# Mutating a nanobody against a bacterial DUF4258 domain-containing protein

The target is a bacterial DUF4258 domain-containing protein.

Target sequence: MRCREVKFSGHALRRMFERRISVDDVLAVVASGEVITEYPEDAPFPSYLILGFVRSLPIHVVVAKDKLSETCLTITAYPPDPAQWNVDFKTRRTP

Starting nanobody, numbered sequentially along the chain: EVQLVESGGGLVQPGGSLTLSCAASGSSISDLNVAWYRQAPGKKRELVAGIMIADIIGYMDSVKGRFTISRDNAKNSVYLQMNSLRAEDTAVYYCAANTWENEDRLYYWGQGTLVTVSS

Here is the predicted structure of the unmutated complex.
């Protein structure tokens, strides 16, 4: 995903700290990861679920993007739970 | 569980003003992306204004300069200040929120508050 700037709220930074995910990890996933889900109806800007791998571990990052400024705001980031995601980490397991 | 309760709707003359409130319970409003939607009779529900975490704000074009969205964390509420109201602003206004709980995306809707702009 192309972002001119990547911002982080205090909320996102708190979640990243709890989950041991660095700013550099998020930047790498946003820059080189795969958008696996889009939320085009999110307000005020659409959001995206991005899958990437850092140190061979899967990371999901959620960003909202203002397409006009190309500013991306990190909403949350987490390591996807293999009990909830299929082995590709792109689709949820059926309960 | 997060609940959203709208208030402040009513009857107002064209050119008038109203303030809508969306009071949240069950979660801190600072952890939510909150938006106001409206639906006029026979029309699709449309986004009016939204405020994200980190206070990133957006408005639909027809309300820019007339409506202001704000967040008050101490009152756990989001407000929509509506000025210079027009007949076309008549609708039921809904507060909606979304958040991420761990890896799950959660959505919440209020019951709506009616705004009527009429002479």
């Amino acid at each position: 995903m192309r972002c001119r700037e990547v911002k982080f709220s205090g909320h996102a930074l708190r979640r990243m700290f709890e989950r041991r995910i660095s700013v550099d990890d998020v930047l790498a996933v946003v820059a080189s990861g795969e958008v696996i889900t889009e939320y085009p109806e999110d307000a005020p800007f659409p959001s995206y679920l991005i899958l990437g791998f850092v140190r061979s571990l899967p990371i999901h990052v959620v960003v909202a993007k203002d397409k006009l400024s190309e500013t991306c705001l990190t909403i949350t980031a987490y390591p996807p739970d293999p009990a909830q995601w299929n082995v590709d980490f792109k689709t949820r397991r059926t309960p | 569980e997060v609940q959203l309760v709208e208030s402040g709707g009513g009857l107002v003359q064209p050119g008038g003003s109203l303030t809508l409130s969306c009071a949240a319970s069950g979660s801190s409003i600072s952890d939510l992306n909150v938006a106001w939607y409206r639906q006029a009779p026979g029309k699709k529900r449309e986004l009016v204004a939204g405020i994200m975490i980190a206070d990133i704000i957006g408005y639909m074009d027809s309300v820019k300069g007339r409506f202001t969205i704000s967040r008050d964390n101490a009152k756990n509420s989001v407000y929509l200040q509506m000025n210079s109201l027009r007949a076309e602003d008549t609708a039921v206004y809904y507060c909606a929120a979304n958040t991420w709980e761990n890896e799950d995306r959660l959505y919440y809707w209020g019951q709506g508050t009616l705004v009527t702009v009429s002479s």

Nothing here has been measured: all structures and effects on binding are computed predictions.

1. E103D is predicted to leave the binder about as potent as the starting design, so it is not kept. In CDR3, E103 lies against target Y78 and D81 and hydrogen-bonds to W85, R92 and the D81 backbone. The shorter aspartate keeps those bonds and the Y78 contact while withdrawing from the negative D81 side chain. Reduced repulsion may offset the lost packing.

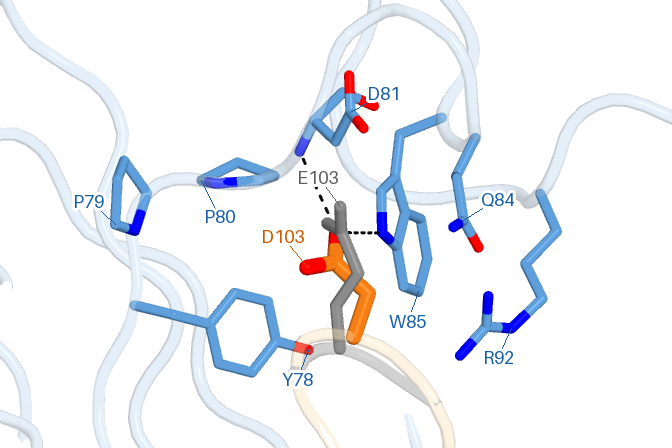
E103D near target Y78, D81, W85 and R92, with the old side chain gray, the new one orange and target residues blue. In every panel, a dashed line is a polar contact in that particular model; the text follows the consensus of the predictions, so the two can differ.

2. The I57T form of the binder is expected to grip the target about as tightly, and is set aside. I57 in CDR2 only grazes target P44, and threonine only grazes P44 and F45. With so little contact, the choice of a hydrophobic or polar side chain probably matters little.

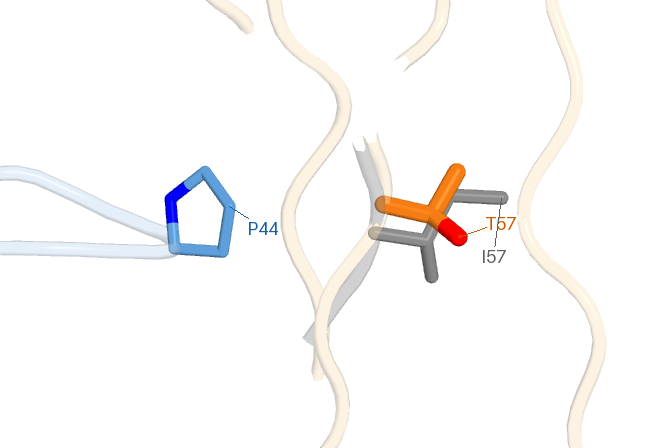
I57T beside target P44.

3. After A54D and G58K, the binder is predicted to bind tighter, and both CDR2 mutations are carried forward. A54 rests on target S9 and L73, whereas aspartate finds no stable partner. G58 hardly reaches target P44, but lysine lies along P44 and F45 and hydrogen-bonds to the P44 backbone. Lysine's long hydrocarbon stem suits such ring surfaces, although this variant cannot separate the effects of the two mutations.

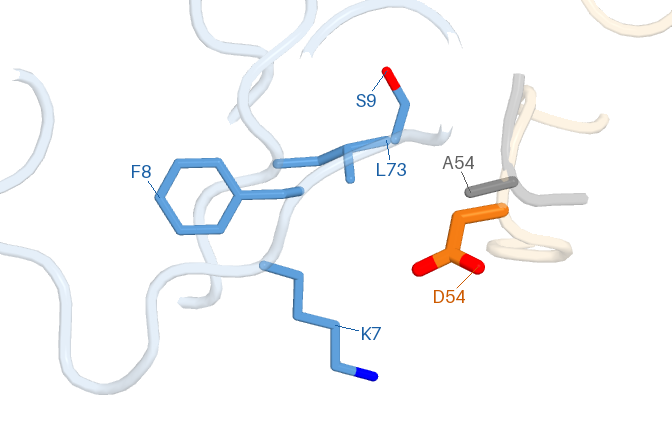
A54D with target K7, F8, S9 and L73.

4. With I57Y and N102D in place, the binder roughly matches the best design so far in predicted binding, and the pair is not kept. Tyrosine at 57 merely brushes target F45. In CDR3, D102 turns a glancing contact with target R19 into a salt bridge, and binder E103 gains contact with target Q84. The contacts do not explain why these additions bring no benefit.

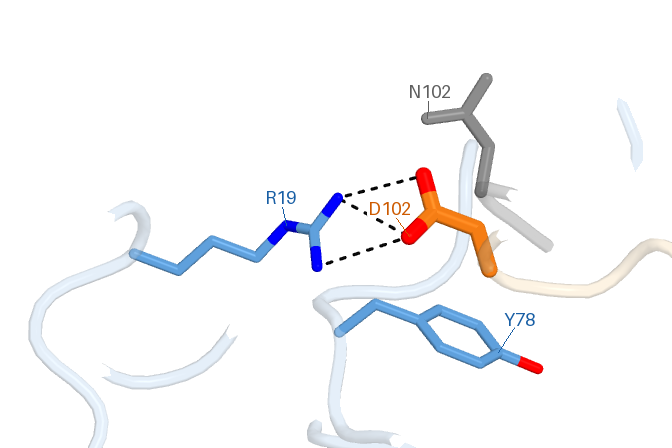
N102D with target R19 and Y78.

5. Modelled engagement of the target by the W100H variant intensifies greatly, making it the best design so far. Tryptophan in CDR3 sits against target Y39, V62 and T76. Histidine keeps Y39 and V62, trades T76 for I75 and hydrogen-bonds to target D42, suggesting that a smaller, polar ring better suits this hydrophobic patch with an acidic edge. Binder D54 also gains a salt bridge to target K7, and binder N102 hydrogen-bonds to target R19 and Y78, while binder D104 loses its bridge to target R92.

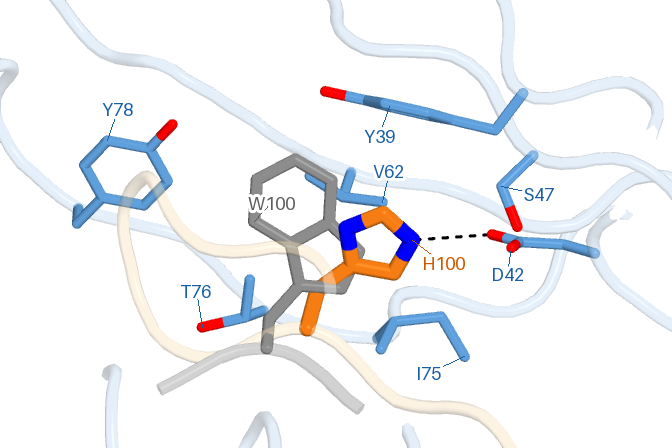
W100H among target Y39, D42, V62, I75 and T76.

6. Together, M52A, I56S, H100R and E103G render the binder far less potent in the prediction, and the variant is dropped. A52 keeps target P44 but loses F45 and L73, and S56 only skims F45. R100 forms a salt bridge with target D42 but gives up I75. G103 retains only its backbone bond to target R92, losing Y78, D81, Q84 and W85. A new bridge from binder E101 to target R19 apparently cannot compensate, though no single mutation can be blamed.

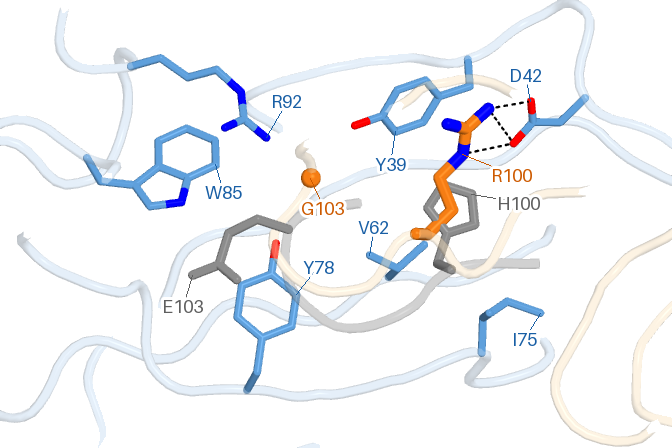
H100R and E103G with target Y39, D42, V62, Y78, W85 and R92.

7. The form carrying I53L, D54A, T99V and N102Y is predicted to grip much less tightly and is discarded. L53 adds target H11 to its S9 contact, but A54 loses the salt bridge to target K7, and V99 loses threonine's faint contacts. Y102 leans on target R19 without asparagine's hydrogen bonds to R19 and Y78, and binder E101 loses its bond to target H11. The combined loss of polar pairings is a plausible cause.

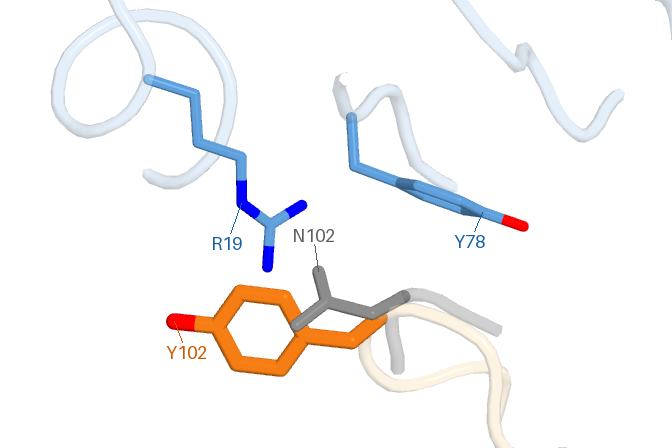
N102Y beside target R19 and Y78.

8. After E103G, the binder is expected to bind much as before, so glutamate stays. Glycine gives up the packing on target Y78, Q84 and W85 and the hydrogen bonds to D81 and R92. Binder N102 also leaves target Y78, but binder D104 regains its salt bridge to target R92, perhaps compensating. A side chain with many contacts can thus be dispensable, and E103G alone does not account for variant 6.

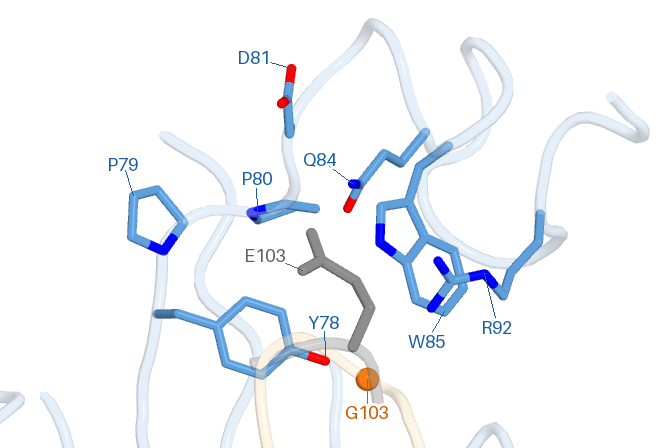
E103G near target Y78, D81, Q84, W85 and R92.

9. With N33S, V34M, G50A and T99S in place, the binder falls far short of the best design so far in computed binding, and none is kept. Positions 33, 34 and 99 lose their light contacts, while A50 settles against target A43 and P44. Despite some gains elsewhere, binder D54 parts from target K7 and L73, and binder N98 from target D42. The mutated residues may help position the loops, but their effects cannot be separated.

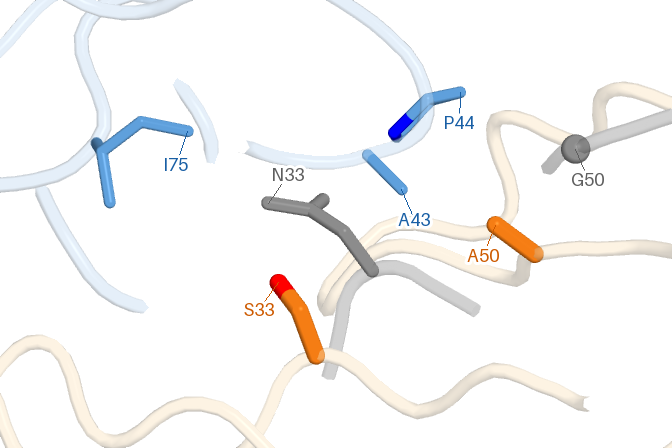
G50A and N33S with target A43, P44 and I75.

10. Predicted engagement by the N33F variant wanes sharply, and the mutation is rejected. N33 in CDR1 lightly touches target A43, P44 and I75, whereas phenylalanine presses on L73 and I75. That looks like a good hydrophobic match, yet binder D54 loses target L73, and binder N102 and E103 lose a bond to target Y78 and contact with target Q84, respectively. The bulky nonpolar ring may displace the neighbouring loops.

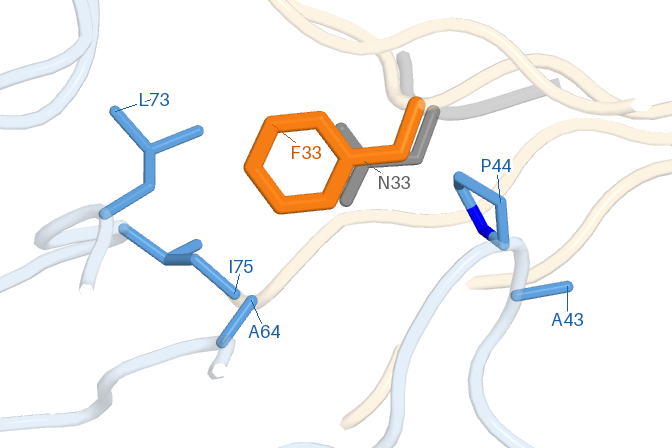
N33F among target A43, P44, A64, L73 and I75.

11. K58N with E103P is predicted to render the binder far less potent, so neither is kept. N58 still lies against target P44 and F45. P103 keeps target W85 and makes a backbone bond to Y39, but loses Y78, D81, Q84 and R92. The whole binder shifts, breaking the salt bridges from its D31 and D54 to target R14 and K7. Since glycine is tolerated at 103, proline's rigidity may matter more than the missing glutamate, although K58N could also contribute.

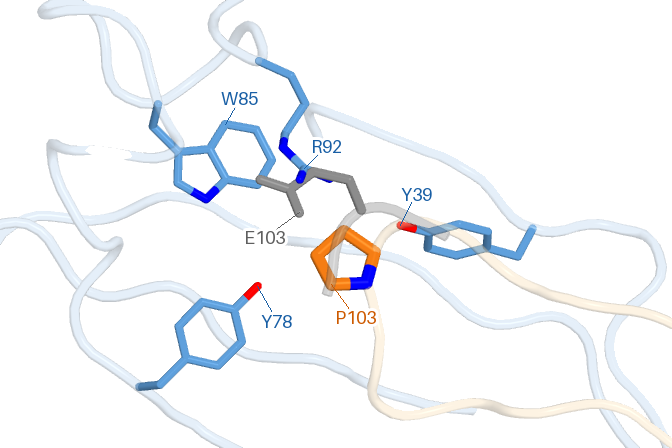
E103P with target Y39, Y78, W85 and R92, the old binder laid onto the new pose.

12. The I53F form is predicted to grip the target more tightly and becomes the best design so far. Isoleucine in CDR2 contacts only target S9, while phenylalanine spreads over K7, F8, S9 and L73. Its broad ring probably covers this largely strand-built surface better. Binder I56 also reaches target L73 and binder E101 pairs with target R19, although binder D54 loses its hold on target K7 and L73.

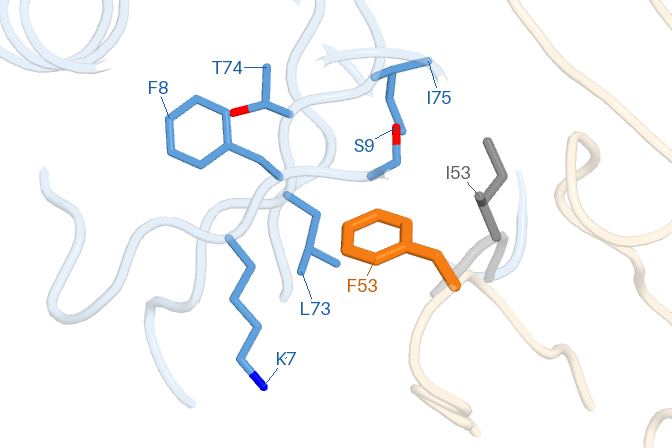
I53F with target K7, F8, S9 and L73.

13. After N33H, M52A, I56S and N102D, the binder is expected to bind tighter, and all four are carried forward. H33 rests firmly on target P44, which asparagine only grazes. A52 keeps target P44 and F45 but releases L73, and position 56 moves from L73 to F45. D102 replaces a hydrogen bond to target R19 with a salt bridge while staying on Y78. Binder D31 gains bonds to the backbone of target G10 and H11, perhaps because the smaller CDR2 residues let the binder settle differently. M52A, I56S and N102D all appear in discarded variants, so their value may depend on their neighbours.

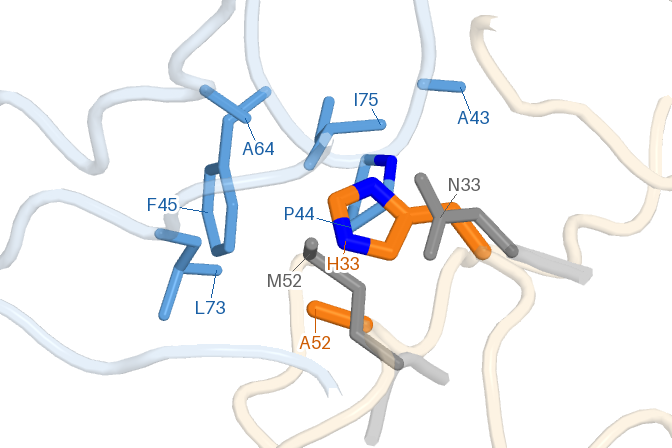
M52A and N33H with target P44, F45, L73 and I75.

14. With Y107T in place, the binder about equals the best design so far in predicted binding, and tyrosine stays. Y107 in CDR3 hydrogen-bonds to the backbone of target A43, while the shorter threonine makes no lasting contact. Binder H33 gains packing on target L73 as binder D31 loses packing on target G10. The tyrosine's bond seems either minor or readily offset.

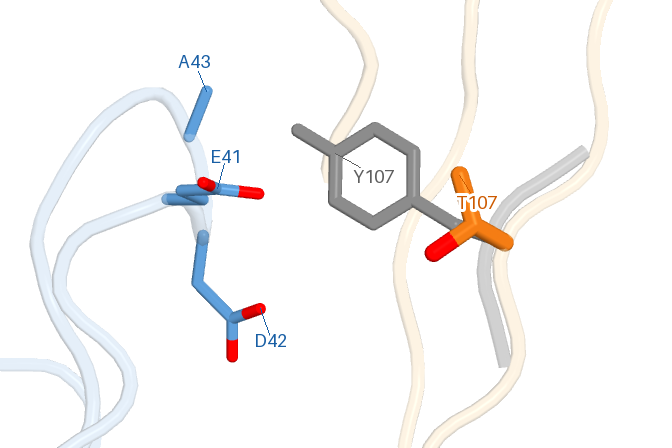
Y107T near target E41, D42 and A43.

15. Computed engagement by the variant with I51L, F53V, D54P and D102G wanes, and it is set aside. Position 51 skims target P44 either way. V53 keeps only target S9 from phenylalanine's footprint on F8, S9, L73 and T74. P54 touches target K7 but cannot form the salt bridge that D54 has regained in the best design so far, and G102 loses the bridge to target R19. Reduced packing and lost charge pairs probably share the cost, despite a new bridge from binder D55 to target K7.

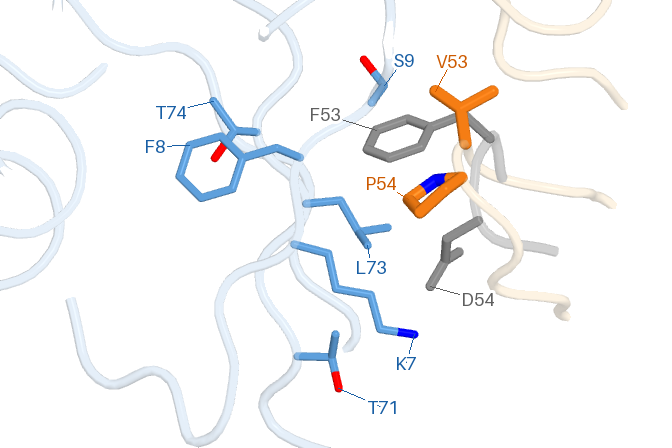
F53V and D54P with target K7, F8, S9, L73 and T74.

16. G50S with A52Y renders the binder far less potent in the prediction, and the pair is dropped. S50 sits closer against target P44 than glycine does, and Y52 extends beyond P44 and F45 to target A64 and L73. However, binder D31 loses target G10 and binder F53 loses target T74. The added bulk may prop the interface apart, gaining local contacts at the expense of others.

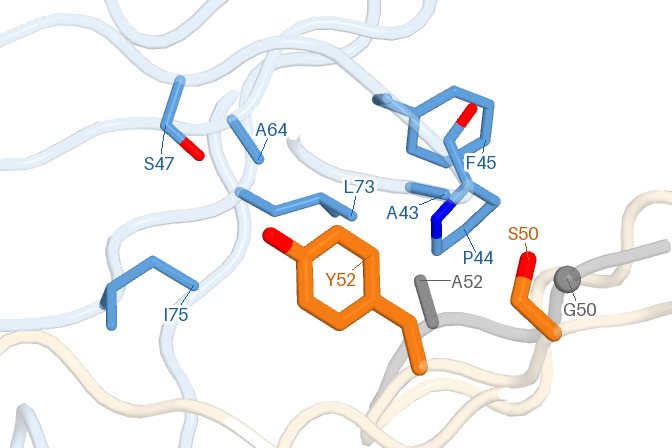
A52Y and G50S among target P44, F45, A64 and L73.

17. The form carrying G50K, F53G, H100I and D104E is predicted to grip far less tightly and is not kept. It cannot be placed reliably on the target, so its contacts are unknown. The mutations remove the ring covering target F8, S9, L73 and T74, replace the histidine bonded to target D42, put a long charged residue where glycine adjoins target P44, and lengthen an acid with no stable partner. Which of these matters most is uncertain.

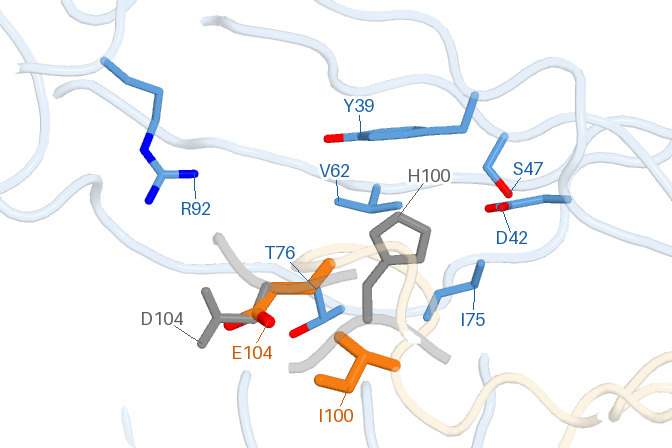
H100I and D104E with target Y39, D42, V62, I75 and R92, the variant laid onto the earlier design's pose.

The best design overall is variant 13, which carries N33H, M52A, I53F, A54D, I56S, G58K, W100H and N102D. It is predicted to bind far better than the starting design, and its interface is modelled with confidence.

Final sequence: EVQLVESGGGLVQPGGSLTLSCAASGSSISDLHVAWYRQAPGKKRELVAGIAFDDSIKYMDSVKGRFTISRDNAKNSVYLQMNSLRAEDTAVYYCAANTHEDEDRLYYWGQGTLVTVSS

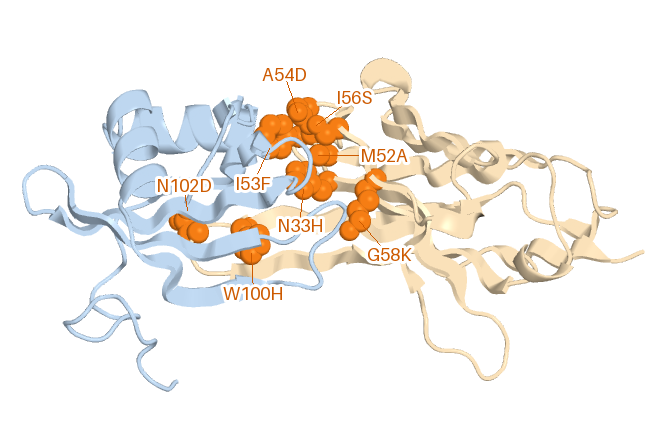
The final complex, with the target pale blue, the binder pale orange and side chains that differ from the start as orange spheres.

Against this target, the predictions most clearly favor two binder residues, each supported by a single mutation. Histidine at 100 fits against target Y39, V62 and I75 while hydrogen-bonding to D42, and phenylalanine at 53 covers target F8, S9, L73 and T74.

Around them, the favored design pairs opposite charges: binder D31, D54, E101 and D102 meet target R14, K7, R15 and R19, respectively, and binder R105 meets target D42. Target P44 and F45 are cradled by small residues at binder 50, 52 and 56, histidine at 33 and lysine at 58. The individual worth of these residues is less certain, because they arrive in groups or are never varied. Binder positions 57, 103 and 107 tolerate some substitutions without predicted gain.

The predictions argue against phenylalanine at binder 33. They also disfavor combinations that add bulk at 50 and 52, put proline at 103, or remove the polar side chains at 54 and 102. They favor judging a mutation across the whole interface, since new local contacts often come with losses in another loop.